Substitutions in an antibody Fv against an archaeal MoaD/ThiS family protein

The target, a MoaD/ThiS family protein from Archaea: MLIMKIKLLYDRGEKIIEVDKDVKVRDILERAGINTETVIVKKDGNIVTEEEELKTGDIIEAVRIISGG

The starting antibody Fv: VH: EVQLVESGGDLVKPGGSLKLSCAASGFRLRLYFTSWVRQTPDKRLEWVATISTYKANMYYPDTVKGRFTISRDNAKNTLYLQMSSLKSEDTAMYYCTRRNDEFTDEGPGIDYWGQGTSVTVSS VL: NIMMTQSPSSLAVSAGEKVTMNCKSSQSLFSDNFGKNFLAWYQQKPGQSPKLLIYWASTRASGVPDRFTGSGSGTDFTLTISSVQTEDLAVYYCHQYLDPTGFTFGGGTKLEIK

Computed backbone of the complex, before any changes:
């Protein structure tokens, strides 16, 4: 089984994350220290859930949820 | 503060066995690729074993495959290297290392090394 | 297996002089997908563990003085110290980190200060 390299876009930064194959978006957020409840996640421009599966080269964007309170 | 503290190095005879430990603090082992890297007496650095993140997959170069086993205990946050069928060429300082990607300001590569534990295989 | 070759194996200079050391890999370390060279440099002072100095071939790690410059791409890489200080006495290693399951180091360049 192989590793994956994923691009994560968060807070106007782009970072490479290395993880096992067959991990999900929520695992990427945990590795990054991002609370899943504070962001909306896009994979290649499409909104996805934290259960979305990933492959090497995927671009994940975590967008902060702006709340009026 | 990230710390890696190795222990268990000793003098052993060829054919013997030894288990090394690495106590990690300041980060959770299951979130990072972690490896054992050894430095031989001629100062060369050699990768010995890697354990992956969540799934704990284990990888070895051919030089130690079948003789060494990397493992970890997430509850104790401790990395291990079980060595068997030891040879004189296994004599080295063994370092516990953390591989970073880009999530801290230390940058990718091996951002933390322990102080090492010395293994000598001699008759 | 990616072989890493460093040169020279050792050199000695006076404080304030410029030094250059080289690292060659048997395969390209440049990733088209990420636009980066997976090459790092480490400094190991006597009696100490290695310390990360340069990553992505040319980016200084936190706290590394400006006199250390990494350059190169693909298979040929260079570490330059523009004005050597006495505390720079160390062995310098290059390291390819394309994959956590097959990374290799160069044989090292020992820097001595006259």

The site runs along the target's strands, where hydrophobic Ile3, Ile16 and Ile17 sit among Lys5, Glu18 and Asp20, and extends onto a helix bearing Glu30 and Arg31. Antibody residues carry H: or L: for the heavy or light chain and are numbered sequentially along each; target residues have no prefix. All structures and outcomes here are computed predictions, untested by experiment. Each variant is compared with the template, the best design so far.

The first variant changes H:phenylalanine 33 to glutamine and L:phenylalanine 34 to leucine, and the predicted effect is negative. In the template, H:Phe33 in CDR-H1 lies against Ile3, Glu18 and Val19, while L:Phe34 in CDR-L1 covers Lys5, Lys7 and Ile16. The variant cannot be placed reliably, so lost aromatic packing is only a likely explanation.

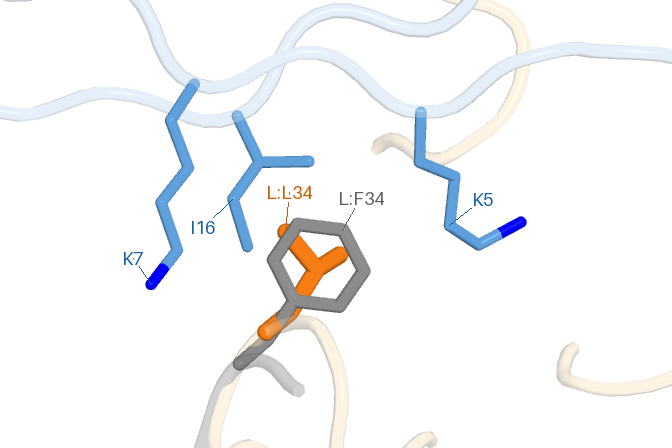
L:phenylalanine 34 to leucine, laid onto the template's pose, with the old side chain gray, the new one orange and target Lys5, Lys7 and Ile16 blue. Each close-up shows one of several predicted models, with close polar atoms joined by dashes; only those that persist from model to model count as bonds in the text.

With H:threonine 53 to aspartate and H:tyrosine 59 to aspartate, both in CDR-H2, the Fv is predicted to bind more weakly. H:Thr53 hydrogen bonds to Asp20, and H:Tyr59 grazes Leu2. No dependable pose emerges, but a carboxylate beside Asp20 would plausibly replace a hydrogen bond with repulsion.

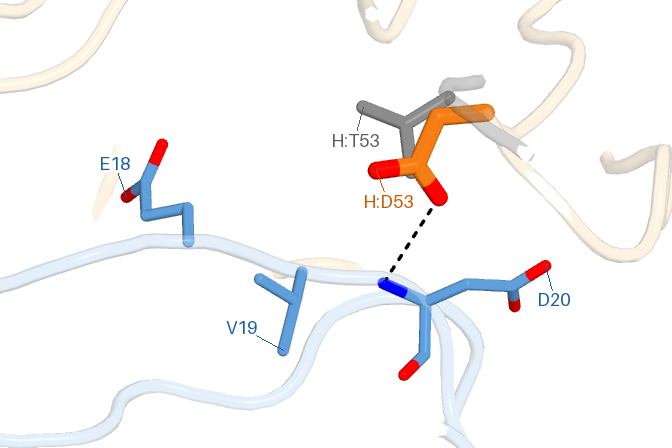
H:threonine 53 to aspartate, with target Glu18, Val19 and Asp20.

Changing H:phenylalanine 33 to leucine and L:phenylalanine 38 to leucine has a negative predicted effect. This removes the rings lying against the Ile3 patch and Lys5, respectively, and the new binding mode is uncertain. Since leucine is also hydrophobic, size or flatness may matter at one or both positions.

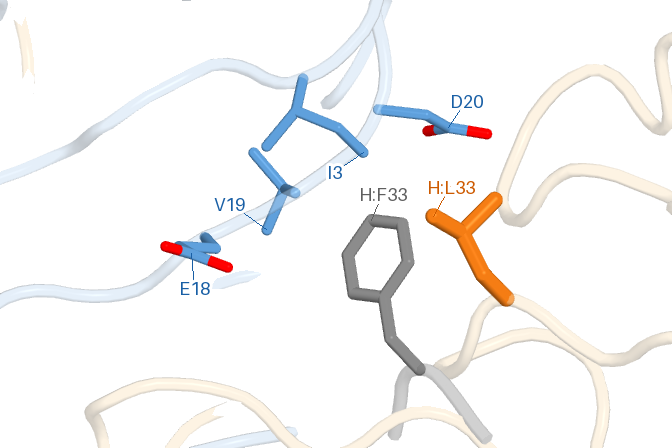
H:phenylalanine 33 to leucine, with target Ile3, Glu18 and Val19.

Next, H:glutamate 102 to glutamine with L:aspartate 99 to isoleucine leaves predicted binding about the same, and the template stays. H:Glu102 in CDR-H3 meets Lys15 and Ile16 through packing and hydrogen bonds involving backbone, which may not require a charge. L:Asp99 only brushes Ile3 and Lys5. Perhaps little is lost, though the variant's pose is too uncertain to tell.

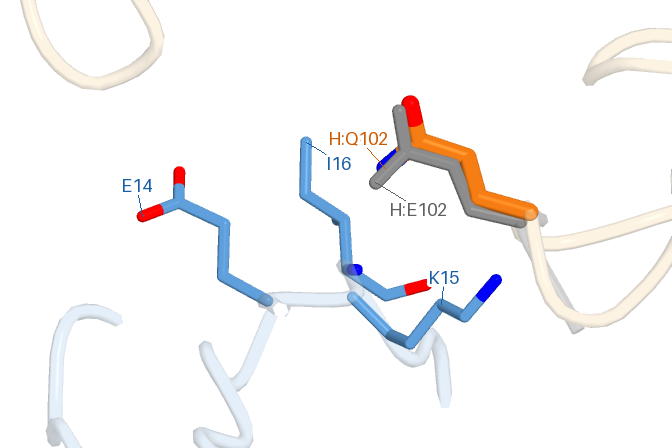
H:glutamate 102 to glutamine, with target Glu14, Lys15 and Ile16.

The variant carrying H:tyrosine 54 to aspartate and H:lysine 55 to glycine is predicted to bind more weakly. Both original residues hold Asp20 through their backbones, with the tyrosine resting on Asp27 and Glu30 and the lysine on Asp20 and Asp22. There is no trustworthy new pose, but adding an acid and removing a base probably suits this acidic patch poorly.

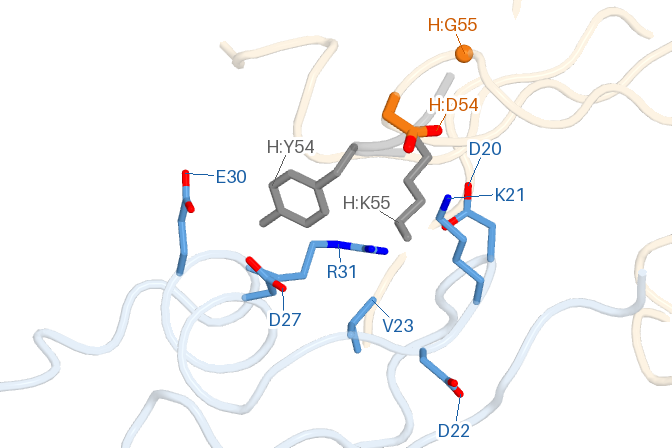
H:tyrosine 54 to aspartate and H:lysine 55 to glycine, with target Asp20, Asp22, Asp27 and Glu30.

In CDR-H3, H:aspartate 101 to isoleucine and H:glutamate 102 to methionine together have a negative predicted effect. H:Asp101 forms a salt bridge with Arg31 and hydrogen bonds to the Glu18 backbone, while H:Glu102 bonds to the Ile16 backbone. Hydrophobic side chains presumably cannot take over these polar roles, although their placement is unresolved.

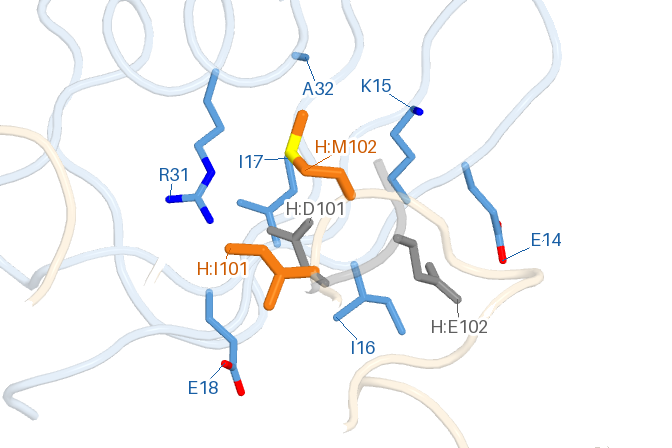
H:aspartate 101 to isoleucine and H:glutamate 102 to methionine, with target Lys15, Ile16, Glu18 and Arg31.

Taking H:phenylalanine 33 to arginine and H:lysine 55 to arginine weakens predicted binding. The second substitution conserves the charge near Asp20 and Asp22, whereas the first puts a charge where a ring met Ile3 and Val19. That makes position 33 the likelier cause, but the variant has no reliable pose and neither change is tested alone.

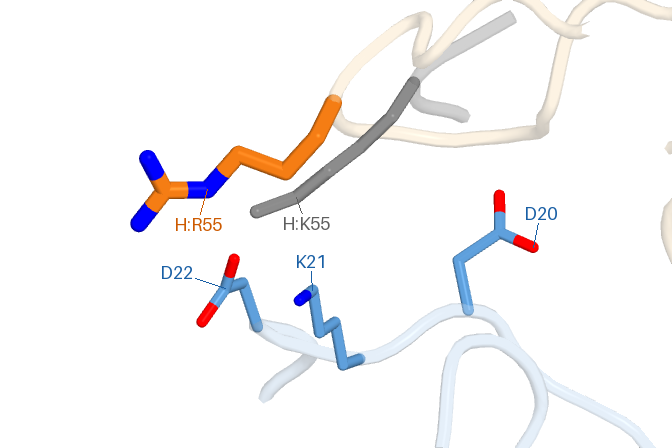
H:lysine 55 to arginine, with target Asp20, Lys21 and Asp22.

With H:tyrosine 54 to phenylalanine and H:threonine 104 to aspartate, the Fv is predicted to bind far more tightly, and this becomes the template. H:Phe54 gives up the hydroxyl's hydrogen bonds but keeps its packing against Asp27 and Glu30 and its backbone bond to Asp20. H:Asp104 forms a salt bridge with Arg31, where threonine had no lasting contact, and H:Leu31 now leans on Arg31 too. The added charge pair is an appealing explanation, though the two substitutions cannot be separated.

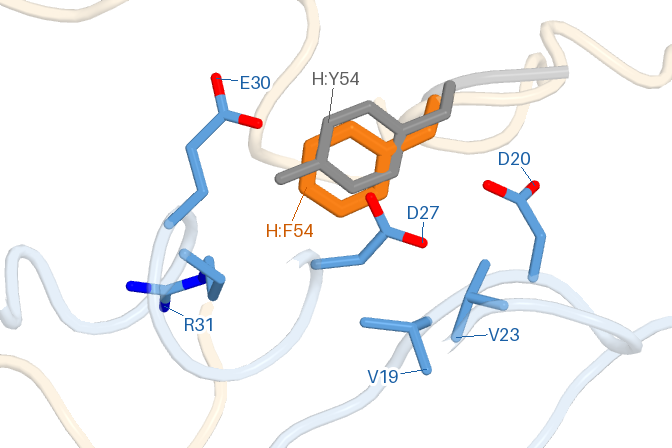
H:tyrosine 54 to phenylalanine, with target Asp20, Asp27, Glu30 and Arg31.

On this template, H:phenylalanine 33 to tryptophan with H:tyrosine 59 to valine is predicted to be roughly neutral and is not kept. Tryptophan retains Ile3 and Val19 and trades Glu18 for Leu2, while valine largely surrenders the packing that H:Tyr59 now has with Leu2. A larger aromatic seems tolerated at position 33, though a gain and a loss could be cancelling.

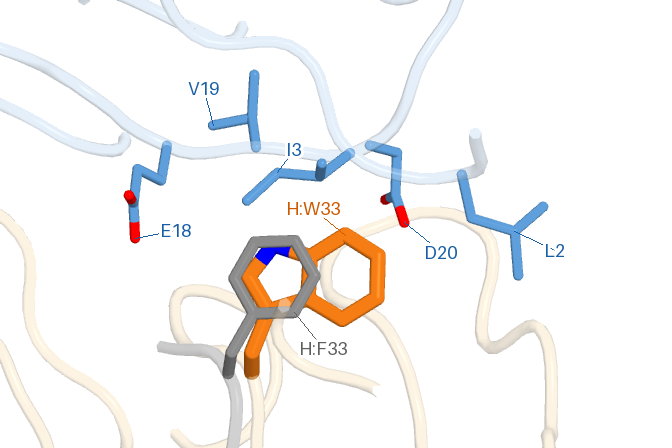
H:phenylalanine 33 to tryptophan, with target Leu2, Ile3, Glu18 and Val19.

For H:leucine 31 to glutamine with L:threonine 101 to aspartate, the predicted effect is negative. Glutamine keeps the backbone hydrogen bond to Arg31 but loses leucine's packing against Glu30 and Arg31, and the H:Arg28 salt bridge to Glu30 disappears. L:Asp101 merely skims Met1 and Leu2. The aliphatic stems of the helix's charged residues may prefer a nonpolar partner.

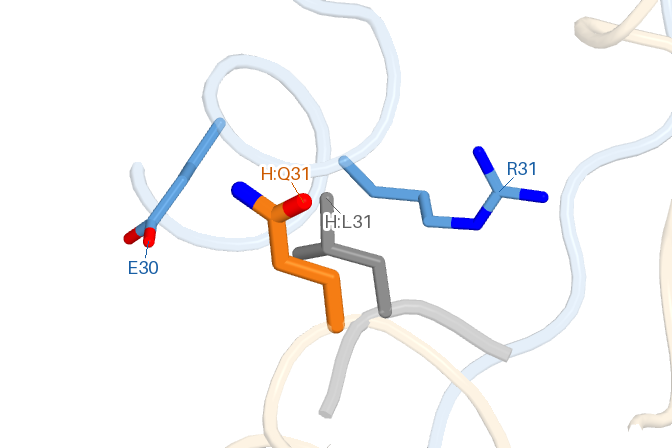
H:leucine 31 to glutamine, with target Glu30 and Arg31.

In CDR-L1, L:asparagine 33 to aspartate and L:phenylalanine 38 to tyrosine have a positive predicted effect, and both enter the template. Tyrosine hydrogen bonds to Lys5, where phenylalanine offered only packing, and H:Lys55 gains contact with Val23. L:Asp33 has no persistent partner, whereas asparagine grazed Lys7. The new hydroxyl may help, as may a negative charge near these target lysines.

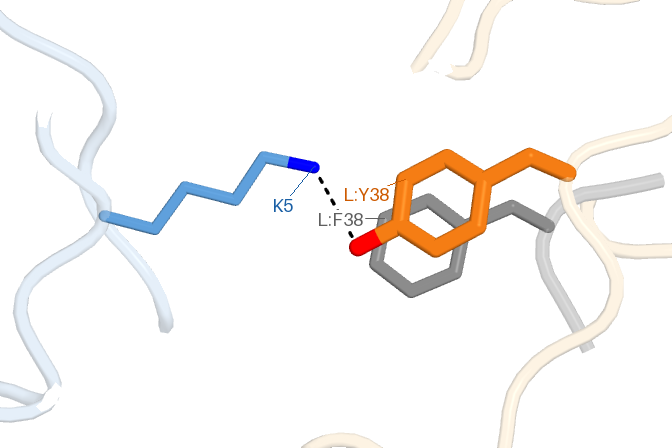
L:phenylalanine 38 to tyrosine, with target Lys5.

Combining H:leucine 31 to phenylalanine with H:aspartate 101 to leucine gives a variant predicted to bind more weakly. H:Phe31 still covers Glu30 and Arg31 but loses the backbone hydrogen bond. H:Leu101 hardly reaches the target, forfeiting the Arg31 salt bridge and the bond to the Glu18 backbone, and H:Arg28 and H:Phe54 let go of Glu30. New salt bridges from H:Glu102 to Lys15 and Arg31 apparently do not compensate.

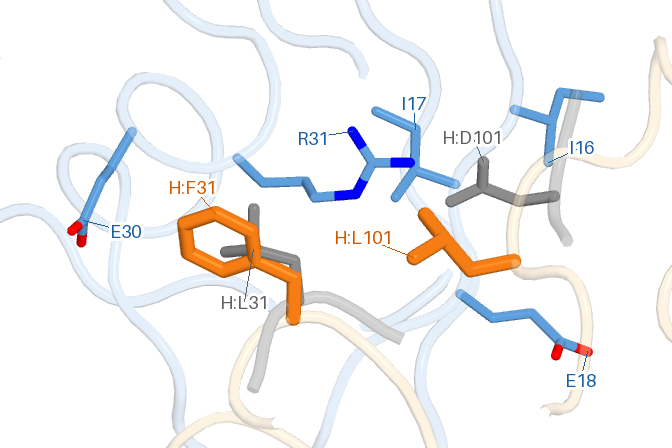
H:aspartate 101 to leucine and H:leucine 31 to phenylalanine, with target Ile16, Glu18, Glu30 and Arg31.

The predicted effect of H:serine 52 to lysine with L:phenylalanine 34 to tyrosine is strongly negative. In the template, the small H:Ser52 hydrogen bonds to Asp20, and L:Phe34 sits against Lys5 and Ile16. Lysine may be too long to fit despite its complementary charge, or the added hydroxyl may be unwelcome. With no credible pose, the cause remains open.

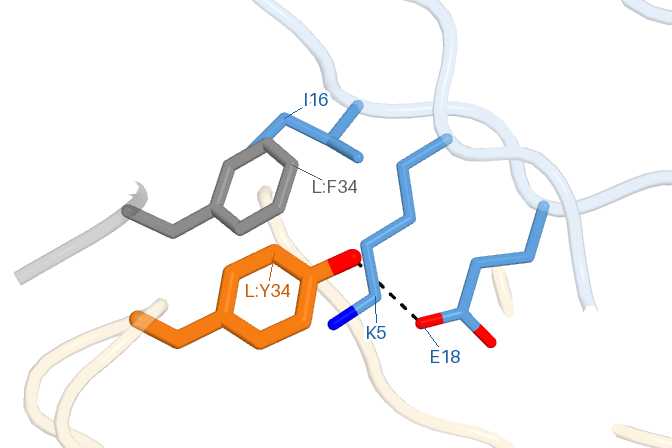
L:phenylalanine 34 to tyrosine, with target Lys5, Ile16 and Glu18.

After H:arginine 28 to lysine and L:threonine 101 to valine, the Fv is predicted to bind more tightly, and both are carried forward. Valine, similar to threonine in shape but nonpolar, settles against Ile3. L:Asp99 gains a salt bridge to Lys5, and L:Asp33 a backbone hydrogen bond to Lys7. In exchange, position 28 loses its salt bridge and H:Phe54 its packing with Glu30, H:Asn100 its hydrogen bond to Arg31, and H:Asp101 its packing with Glu18. The light chain's gains appear to outweigh these losses.

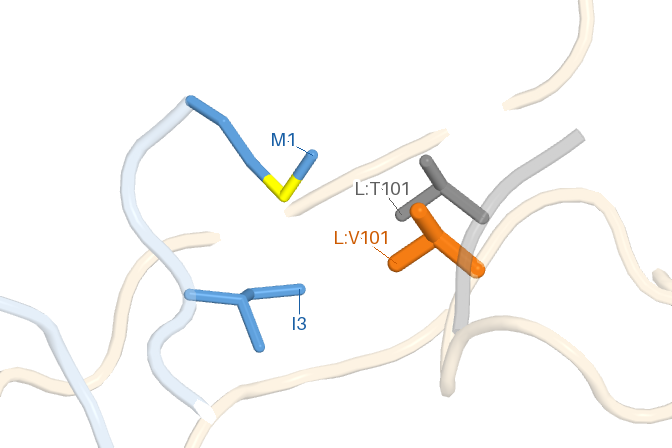
L:threonine 101 to valine, with target Met1 and Ile3.

Changing L:tyrosine 38 to tryptophan and L:leucine 98 to tryptophan makes little predicted difference, so the template stands. L:Tyr38 by now only brushes Lys5 and Ile16, and tryptophan lies against both. L:Trp98 keeps the backbone bond to Lys5 and adds packing there. The contacts do not explain why this extra coverage brings no benefit.

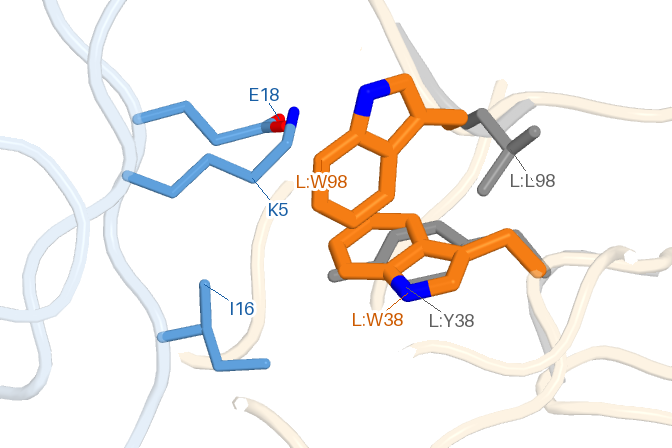
L:tyrosine 38 to tryptophan and L:leucine 98 to tryptophan, with target Lys5, Ile16 and Glu18.

With H:asparagine 57 to glutamate and L:asparagine 37 to glutamine, predicted binding is weaker. H:Asn57 lightly touches Leu2 and Asp20, glutamate holds neither, and L:37 makes no stable contact in either form. Elsewhere the changes are mixed: H:Lys55 gains a salt bridge to Asp22, for example, while L:Asp33 loses its bond to Lys7. Repulsion from Asp20 is possible, but the contacts give no clear answer.

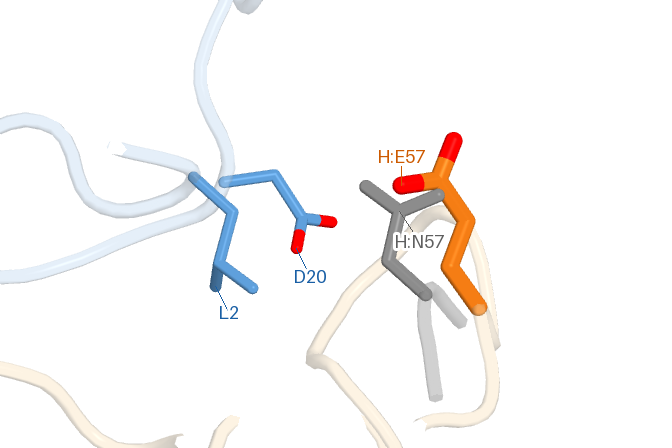
H:asparagine 57 to glutamate, with target Leu2 and Asp20.

The best design overall carries H:Lys28, H:Phe54, H:Asp104, L:Asp33, L:Tyr38 and L:Val101. It is predicted to bind far more tightly than the starting Fv, with a confidently modelled interface.

Its sequence: VH: EVQLVESGGDLVKPGGSLKLSCAASGFKLRLYFTSWVRQTPDKRLEWVATISTFKANMYYPDTVKGRFTISRDNAKNTLYLQMSSLKSEDTAMYYCTRRNDEFDDEGPGIDYWGQGTSVTVSS VL: NIMMTQSPSSLAVSAGEKVTMNCKSSQSLFSDDFGKNYLAWYQQKPGQSPKLLIYWASTRASGVPDRFTGSGSGTDFTLTISSVQTEDLAVYYCHQYLDPVGFTFGGGTKLEIK

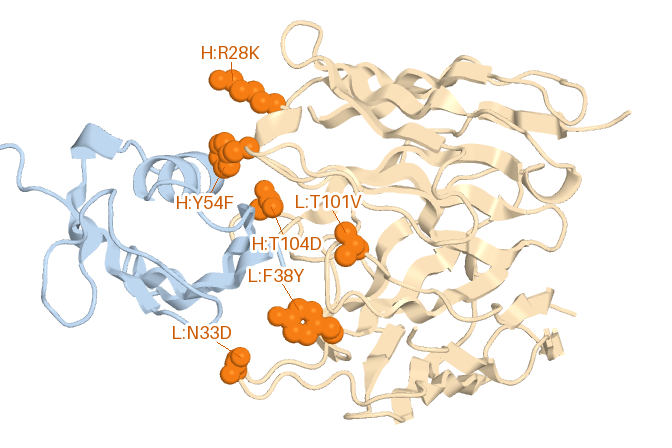
The whole final complex, with the target pale blue, the Fv pale orange and side chains that differ from the start as orange spheres.

Because the substitutions come in pairs, the preferences of single positions are inferences. Around Arg31, the predictions favor aspartates at H:101 and H:104, with leucine at H:31 against the helix. At Asp20 they favor the small hydrogen-bonding H:Ser52 and H:Thr53, followed by an aromatic at H:54 and lysine at H:55, whose backbones also engage it. Ile3 suits an aromatic at H:33 and valine at L:101. Near Lys5 and Lys7, the favored combination is L:Phe34 and L:Tyr38 with aspartate at L:33. H:Phe103 against Leu8 and Ile17, L:Trp56 against Ile16, and the salt bridges from H:Arg30 to Glu30 and H:Arg99 to Glu18 also carry the modelled interface, but are never varied.

The predictions disfavor acids in CDR-H2 near Asp20, a long side chain at H:52, nonaromatic residues at H:33 and hydrophobic replacements for H:Asp101. Extra bulk around Lys5 brings no predicted gain.